The target is Hfq from Paenibacillus, a bacterial RNA-binding protein. The site runs across several of its strands and the loops between them to an adjoining helix, mixing hydrophobic side chains with charged ones.

Target sequence: MAPTKAELIQDRRLNTLRKNRAICTIIIMNGARIKGTIDAFDKFVVLIRESKSKQYLIYKHAISTIVTDTAVEFDS

The starting design is an 88-residue minibinder: GPADDDYAALHFRRDGRYHVLILRRRSGRVKRTPPAPGDEFEVVVAASYATRAEAVRARRAALRELGARLLYPLSPDEEEEAFSEDPD

This is the structural model for those sequences.
Amino acid sequence: MAPTKAELIQDRRLNTLRKNRAICTIIIMNGARIKGTIDAFDKFVVLIRESKSKQYLIYKHAISTIVTDTAVEFDS
Amino acid sequence: GPADDDYAALHFRRDGRYHVLILRRRSGRVKRTPPAPGDEFEVVVAASYATRAEAVRARRAALRELGARLLYPLSPDEEEEAFSEDPD
Repeated sequence: MAPTKAELIQDRRLNTLRKNRAICTIIIMNGARIKGTIDAFDKFVVLIRESKSKQYLIYKHAISTIVTDTAVEFDS
Repeated sequence: GPADDDYAALHFRRDGRYHVLILRRRSGRVKRTPPAPGDEFEVVVAASYATRAEAVRARRAALRELGARLLYPLSPDEEEEAFSEDPD
């Protein structure tokens, strides 16, 4: 099935953050925070890297918000 | 042992190719499913293919060869649809 408009916007943001190697904090619905850079993502999950040896797999449905350490003008 | 390890798989499109990653959760983690924030994974398969069909077939074959039990299994329809379109 084709992705929703919201899914397309999320994927565009994820791809921009991945391409820019932006340091992100992914905040989970339960309040947990994972900080790193995005290595890859698919329809259901995001792979975030904290270090060369530490990667975290995060379900998209569990993400509350994605925060960057650097201000980026997406909506201006 | 290693045969009891949990696996996850990602499929994504990037630069016109269809990528497959298969990851294994390191044995030091006590809790199992579903994956949670803080789970540590290592990449055990990384490959890319020119077509979606090749990537789907390769993913299935690799999982079968590994004897992998996925933490996040997909139905056949979901496997075909899992690839996110690269906006670039």

All structures and binding effects here are computed predictions, not measurements. Each variant edits the best binder so far, called the reference, and is compared with it.

## Variant 1: Ser84→Thr

With Ser84→Thr applied, predicted binding stays about the same. Both versions of this loop residue rest against target Phe41 and Asp42, so the extra methyl group seems to fit without adding anything. The starting design remains the reference.

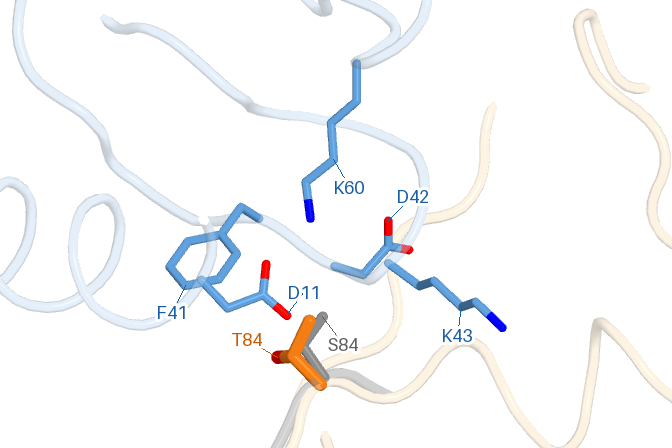
Ser84→Thr near target Phe41, Asp42 and Lys43, with the old side chain gray, the new one orange and target residues blue. Here and below, any dashes link polar atoms that lie close in one sampled model; the description keeps to bonds found in a majority of the models.

## Variant 2: Asp86→Asn

The binder with Asp86→Asn is a far stronger predicted hit than the reference. In the binder's tail, Asp86 hydrogen-bonds to target Asn15. Asn86 instead lies against target Phe41 and bonds to that residue's backbone, while its own backbone bonds to target Arg18. An amide can donate a hydrogen bond where a carboxylate cannot, which probably explains the better fit. This becomes the reference.

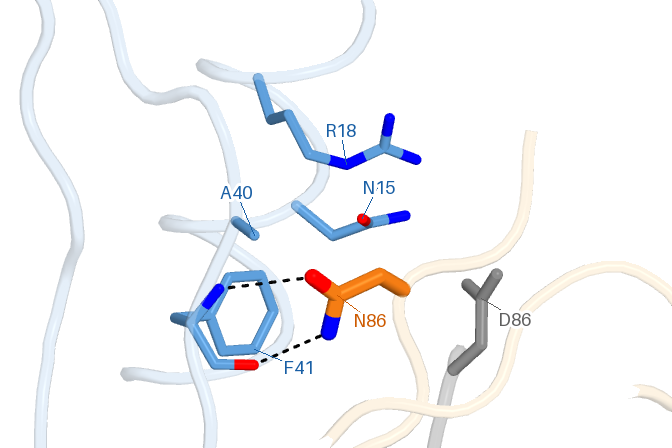
Asp86→Asn beside target Asn15, Arg18 and Phe41.

## Variant 3: Glu42→Asp, Asp77→Tyr, Asn86→Pro

The modelled effect of Glu42→Asp, Asp77→Tyr and Asn86→Pro is strongly detrimental. Binder Asp42 finds no lasting contact, while Tyr77 gains a bond to the backbone of target Met1. Pro86 still touches target Phe41 but loses both of asparagine's hydrogen bonds. That is a plausible cause, though the edits cannot be separated. None is kept.

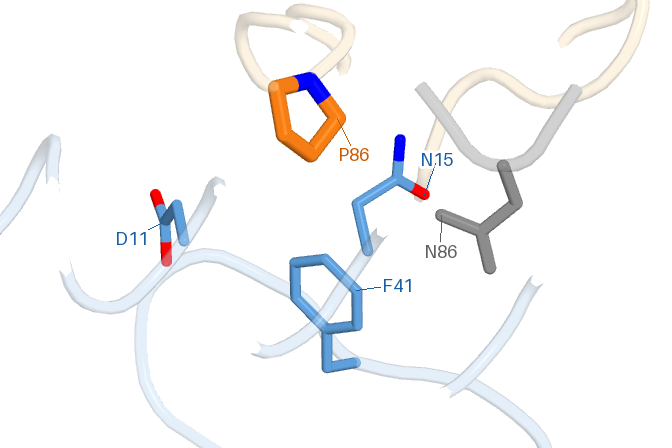
Asn86→Pro near target Asp11, Asn15 and Phe41, with the old binder overlaid on the new pose.

## Variant 4: Pro37→Phe, Ser84→Gly

Modelling Pro37→Phe with Ser84→Gly suggests poorer binding. The larger ring at loop position 37 only grazes target Tyr56. Glycine gives up serine's packing and its hydrogen bonds to the backbone of target Asp42 and Lys43, and may also loosen the tail. The reference stands.

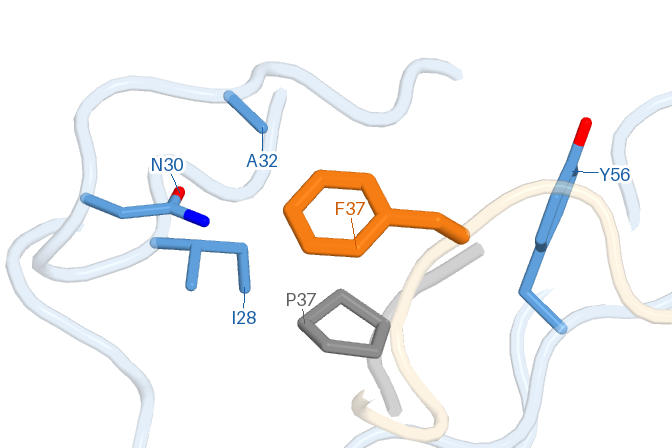
Pro37→Phe near target Ile28 and Tyr56, with the old binder overlaid on the new pose.

## Variant 5: His11→Gln, Ser84→Thr

Together, His11→Gln and Ser84→Thr leave predicted affinity about unchanged. On the binder's first strand, glutamine loses histidine's hydrogen bonds to target Asp42, while Thr84 keeps most of serine's contacts. New bonds elsewhere, including one from binder Tyr72 to target Asp42, may compensate. Neither edit is carried forward.

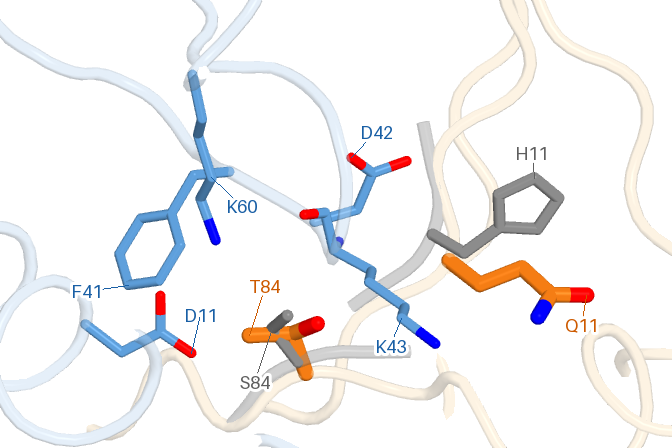
Ser84→Thr and His11→Gln around target Phe41, Asp42 and Lys43.

## Variant 6: Gly38→Leu

With Gly38→Leu applied, expected binding falls sharply. This loop glycine hardly meets the target, whereas leucine touches target Leu47 and Gln55 and pairs backbones with the latter. However, binder Leu10, Leu23 and Glu40 lose their packing on target Ala40, Leu47 and Lys54, respectively. Glycine may permit a loop shape that seats those residues, and it stays.

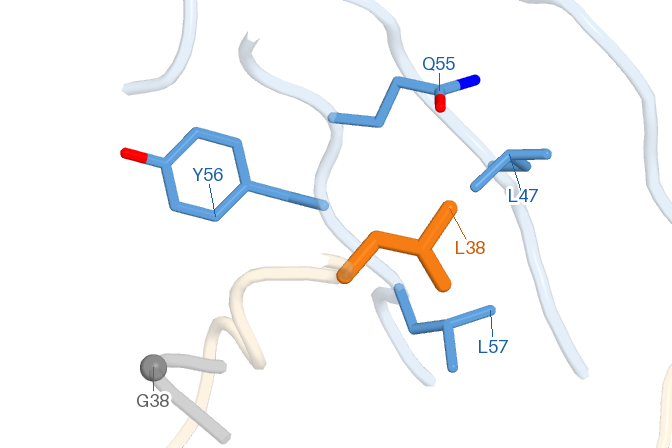
Gly38→Leu near target Leu47 and Gln55, with the old binder overlaid on the new pose.

## Variant 7: Gly38→Leu, Asn86→Phe

The binder with Gly38→Leu and Asn86→Phe is a far weaker predicted hit. Leu38 again reaches target Leu47 and Gln55, and Phe86 trades hydrogen bonds for packing against target Asp11, Asn15 and Phe41. The binder shifts, and its own Phe41 loses a backbone bond to target Gln55. Added bulk apparently cannot replace these polar links, and both edits are dropped.

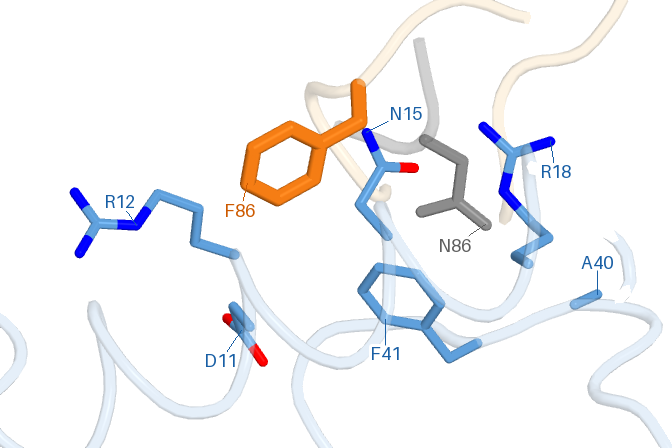
Asn86→Phe among target Asp11, Asn15, Arg18 and Phe41.

## Variant 8: Leu10→Thr, Tyr72→Ile

The computed effect of Leu10→Thr with Tyr72→Ile is strongly unfavorable. Leu10, on the first strand, covers target Ala40, Phe41, Asp42, Val45 and Leu47. Threonine offers only a hydrogen bond to that aspartate, probably a poor trade on a mostly hydrophobic patch. Loop position 72 touches target Tyr59 either way. The reference is unchanged.

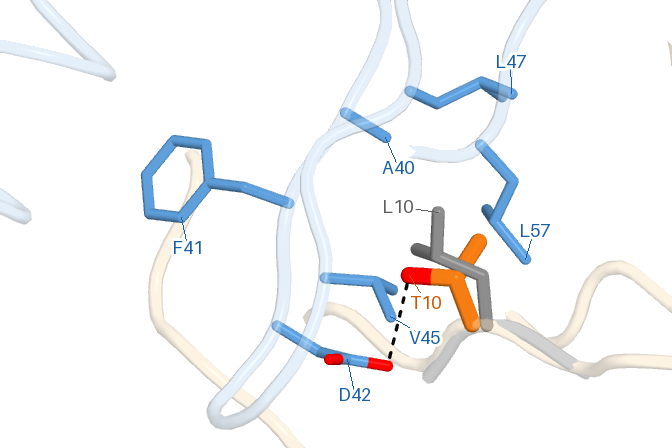
Leu10→Thr facing target Ala40, Asp42, Val45 and Leu47.

## Variant 9: Ala8→Val, Asp39→Leu, Phe41→Tyr

Combining Ala8→Val, Asp39→Leu and Phe41→Tyr compromises predicted affinity. Val8 gains packing against target Leu57, Leu39 pairs backbones with the same residue, and Tyr41 keeps phenylalanine's contacts with target Gln55 and Leu57. These contacts do not explain the decline. The edits are set aside.

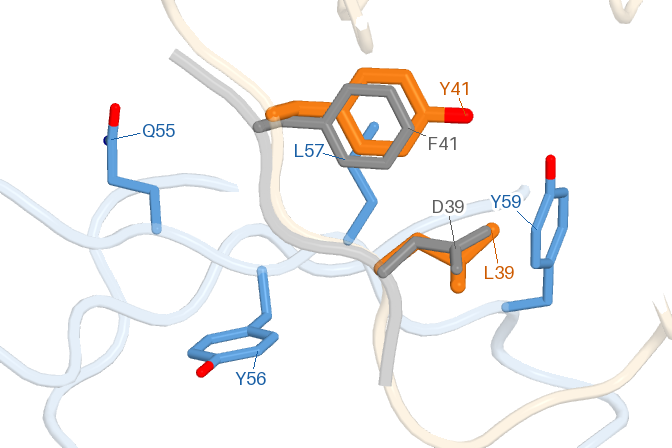
Phe41→Tyr and Asp39→Leu alongside target Gln55, Tyr56 and Leu57.

## Variant 10: Asn86→Leu

Modelling Asn86→Leu suggests much poorer binding. The variant cannot be placed reliably on the target, so its contacts are unknown. Leucine is close to asparagine in size, but its side chain cannot hydrogen-bond to the backbone of target Phe41. Aspartate, proline and phenylalanine also lack a side-chain donor, which supports a role for the amide. Asn86 stays.

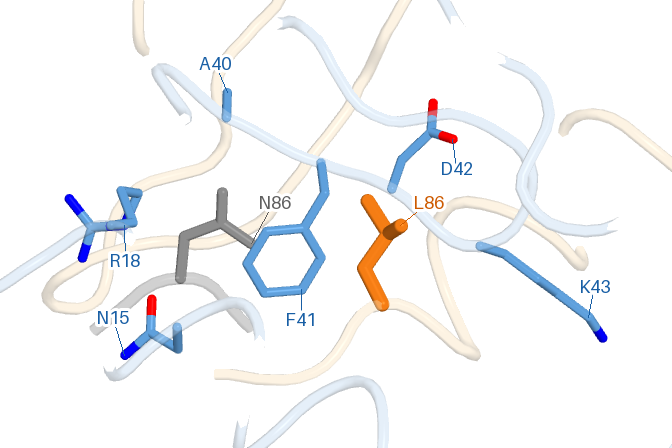
Asn86→Leu near target Arg18 and Phe41, with the variant overlaid on the earlier design's pose.

## Variant 11: Tyr72→Ile, Pro87→Tyr

With Tyr72→Ile and Pro87→Tyr applied, predicted binding improves. Ile72 still meets target Tyr59. In the tail, Tyr87 keeps proline's packing on target Asn15 and its backbone bonds to target Asn15 and Arg18, so the contacts leave the gain unexplained. Ile72 is tolerated here, which points to Thr10 as the likelier problem in variant 8. Both edits enter the reference.

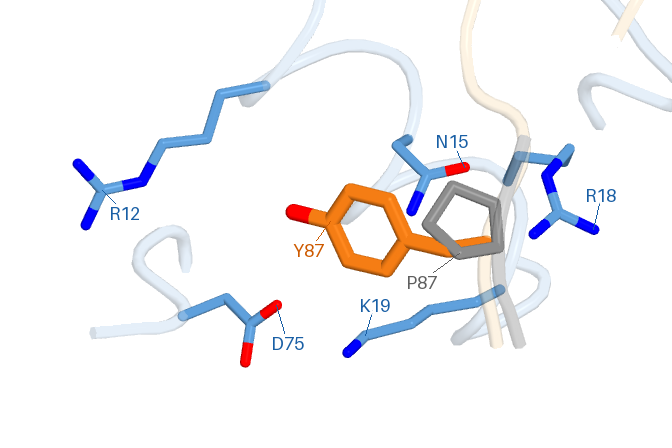
Pro87→Tyr beside target Asn15, Arg18 and Lys19.

## Variant 12: Leu10→Val, Glu40→Leu, Tyr87→Glu

The binder with Leu10→Val, Glu40→Leu and Tyr87→Glu is a stronger predicted hit and becomes the reference. Val10, shaped like threonine but nonpolar, retains leucine's contacts except target Leu47. Leu40 lies against target Lys54 and Tyr56, as glutamate does, and may suit the aromatic ring better. Glu87 stops packing on target Asn15 but keeps the backbone bonds, and its charge may complement target Arg18. No single edit can take the credit.

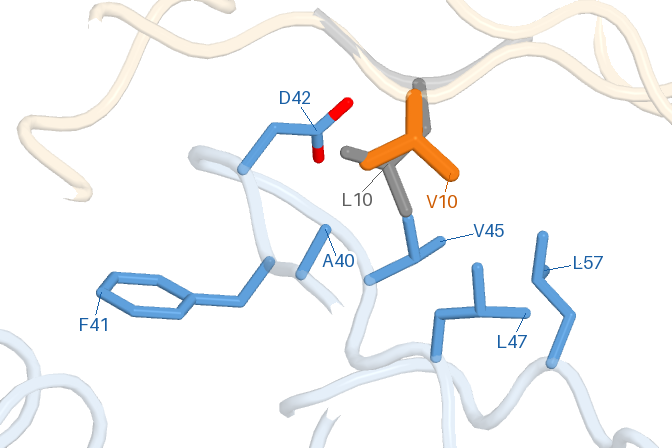
Leu10→Val facing target Ala40, Phe41, Asp42 and Val45.

## Variant 13: Glu78→Lys

The predicted effect of Glu78→Lys is severely detrimental. Glu78, on the binder's second helix, leans on target Phe44, whereas lysine makes no stable contact. Nearby binder Glu81 also loses its bond to the backbone of target Met1. Reversing the charge may unsettle this helix, which sits against the positive target Lys43. Glu78 is retained.

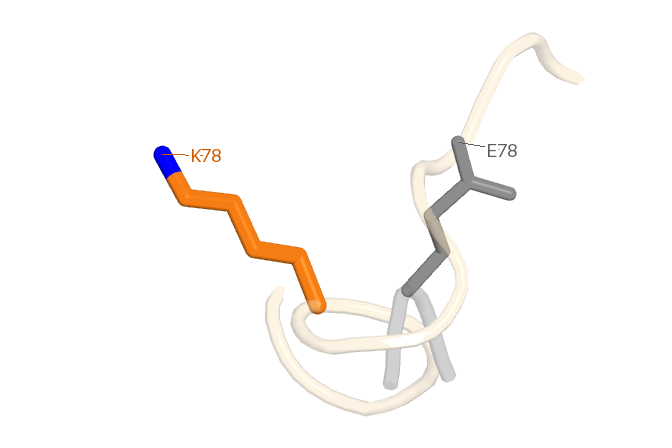
Glu78→Lys, with the old binder overlaid on the new pose and no target residue near enough to draw.

## Variant 14: Pro37→Leu, Asp88→Gln

Modelling Pro37→Leu with Asp88→Gln suggests far poorer binding, and no dependable bound arrangement emerges. In the reference, Pro37 touches target Ile28 and the terminal Asp88 forms a salt bridge with target Arg18. Losing loop rigidity, the charge pair or both could be responsible. Neither edit is kept.

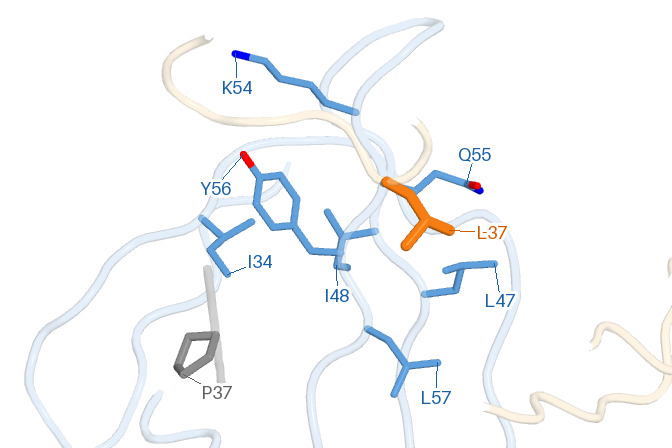
Pro37→Leu near target Ile34, Tyr56 and Leu57, with the variant overlaid on the earlier design's pose.

## Variant 15: Leu74→Phe, Ala82→Leu

Pairing Leu74→Phe with Ala82→Leu greatly reduces predicted affinity. Loop position 74 stays against target Phe44. On the second helix, Ala82 touches that ring too and pairs backbones with target Lys43, but Leu82 does neither. The salt bridge from binder Glu81 to target Lys43 also disappears. Leucine may be too large for such a close approach, and the reference stands.

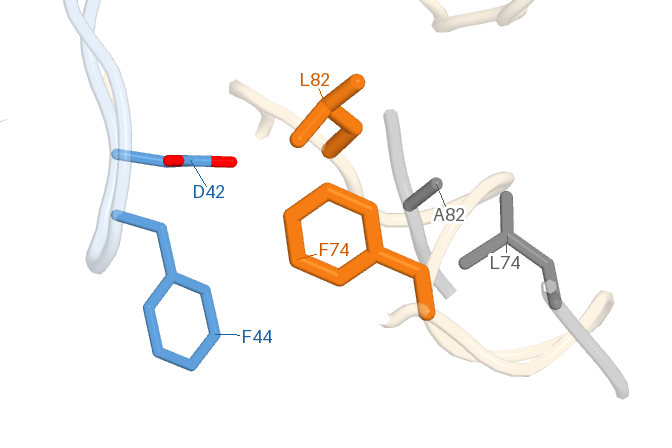
Ala82→Leu and Leu74→Phe near target Asp42 and Phe44, with the old binder overlaid on the new pose.

## Variant 16: Arg14→Tyr, Phe41→Gln

With Arg14→Tyr and Phe41→Gln applied, binding is expected to weaken. On the first strand, Tyr14 removes a like-charge pairing with target Arg18, but also arginine's packing there and its bond to the backbone of target Asp39. On the third, Gln41 loses the backbone pairing with target Gln55 and the hydrophobic contact with target Leu57. Either loss could matter, and both edits are dropped.

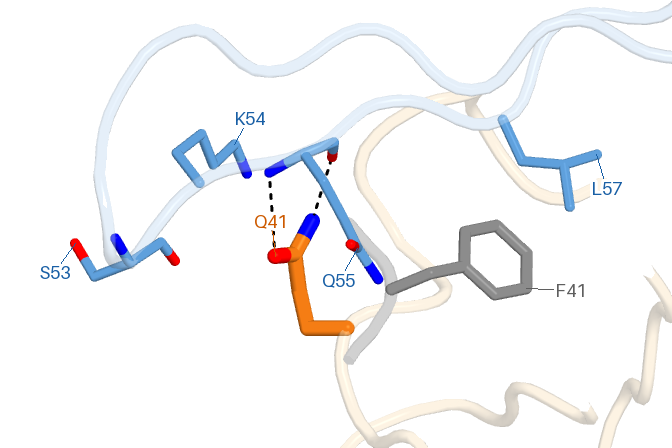
Phe41→Gln beside target Lys54, Gln55 and Leu57.

## Variant 17: Leu70→Pro, Glu81→Val, Asp88→Gln

The binder with Leu70→Pro, Glu81→Val and Asp88→Gln is a much weaker predicted hit, with no trustworthy placement on the target. The edits remove the acidic partners of target Lys43 and Arg18. Leu70 has no consistent target contact, though proline could distort its loop. Asp88→Gln is a suspect shared with variant 14, but is never tested alone. None is kept.

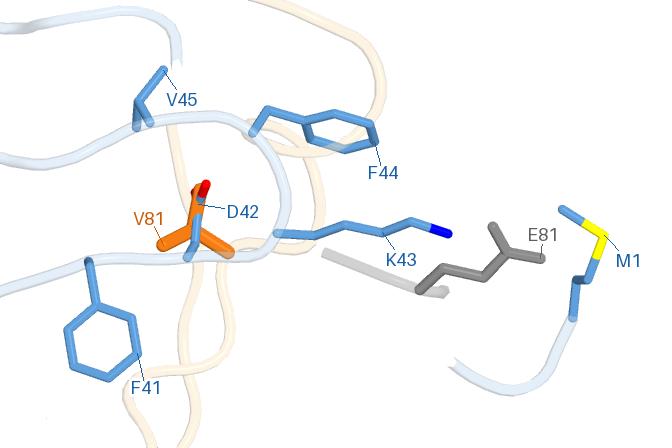
Glu81→Val near target Met1, Lys43 and Phe44, with the variant overlaid on the earlier design's pose.

## What the predictions favor

The best design is variant 12, predicted to bind far better than the start. Its net edits are Leu10→Val, Glu40→Leu, Tyr72→Ile, Asp86→Asn and Pro87→Glu.

Final sequence: GPADDDYAAVHFRRDGRYHVLILRRRSGRVKRTPPAPGDLFEVVVAASYATRAEAVRARRAALRELGARLLIPLSPDEEEEAFSENED

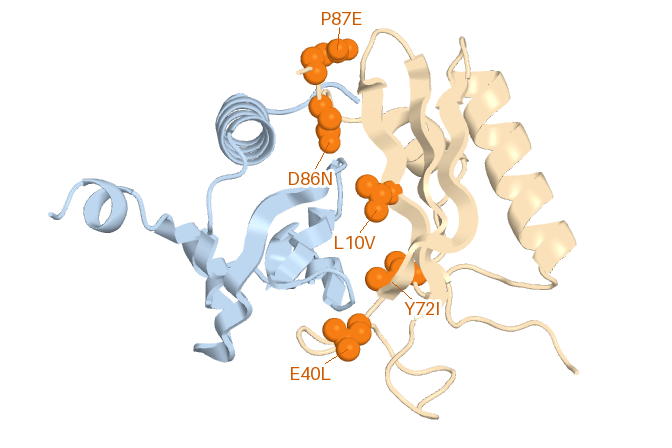
The final complex, with the target pale blue, the binder pale orange and side chains that differ from the start as orange spheres.

The clearest preference is asparagine at binder position 86, where an amide can bond to the backbone of target Phe41. Position 87 bonds through its own backbone and appears more permissive, while position 84 accepts either serine or threonine.

Across the target's strands, the predictions favor nonpolar side chains: valine or leucine at binder position 10 against target Ala40 and Val45, and phenylalanine at 41 against target Leu57, with its backbone paired to target Gln55. Binder Leu40 and Ile72 fit against target Tyr56 and Tyr59. These readings rest on combined edits, so they are tentative.

Around target Lys43 and Phe44, the favored binder helix carries Glu78 and, less certainly, an acidic Glu81 and a small Ala82. An acid at binder position 88, facing target Arg18, also looks worth keeping.

The predictions disfavor lysine at 78, leucine in place of Gly38, a hydrophobic residue at 86, and probably a polar residue at 10 or bulk at 82. They favor side chains that preserve the surrounding packing and backbone bonds over larger ones that merely add local contact.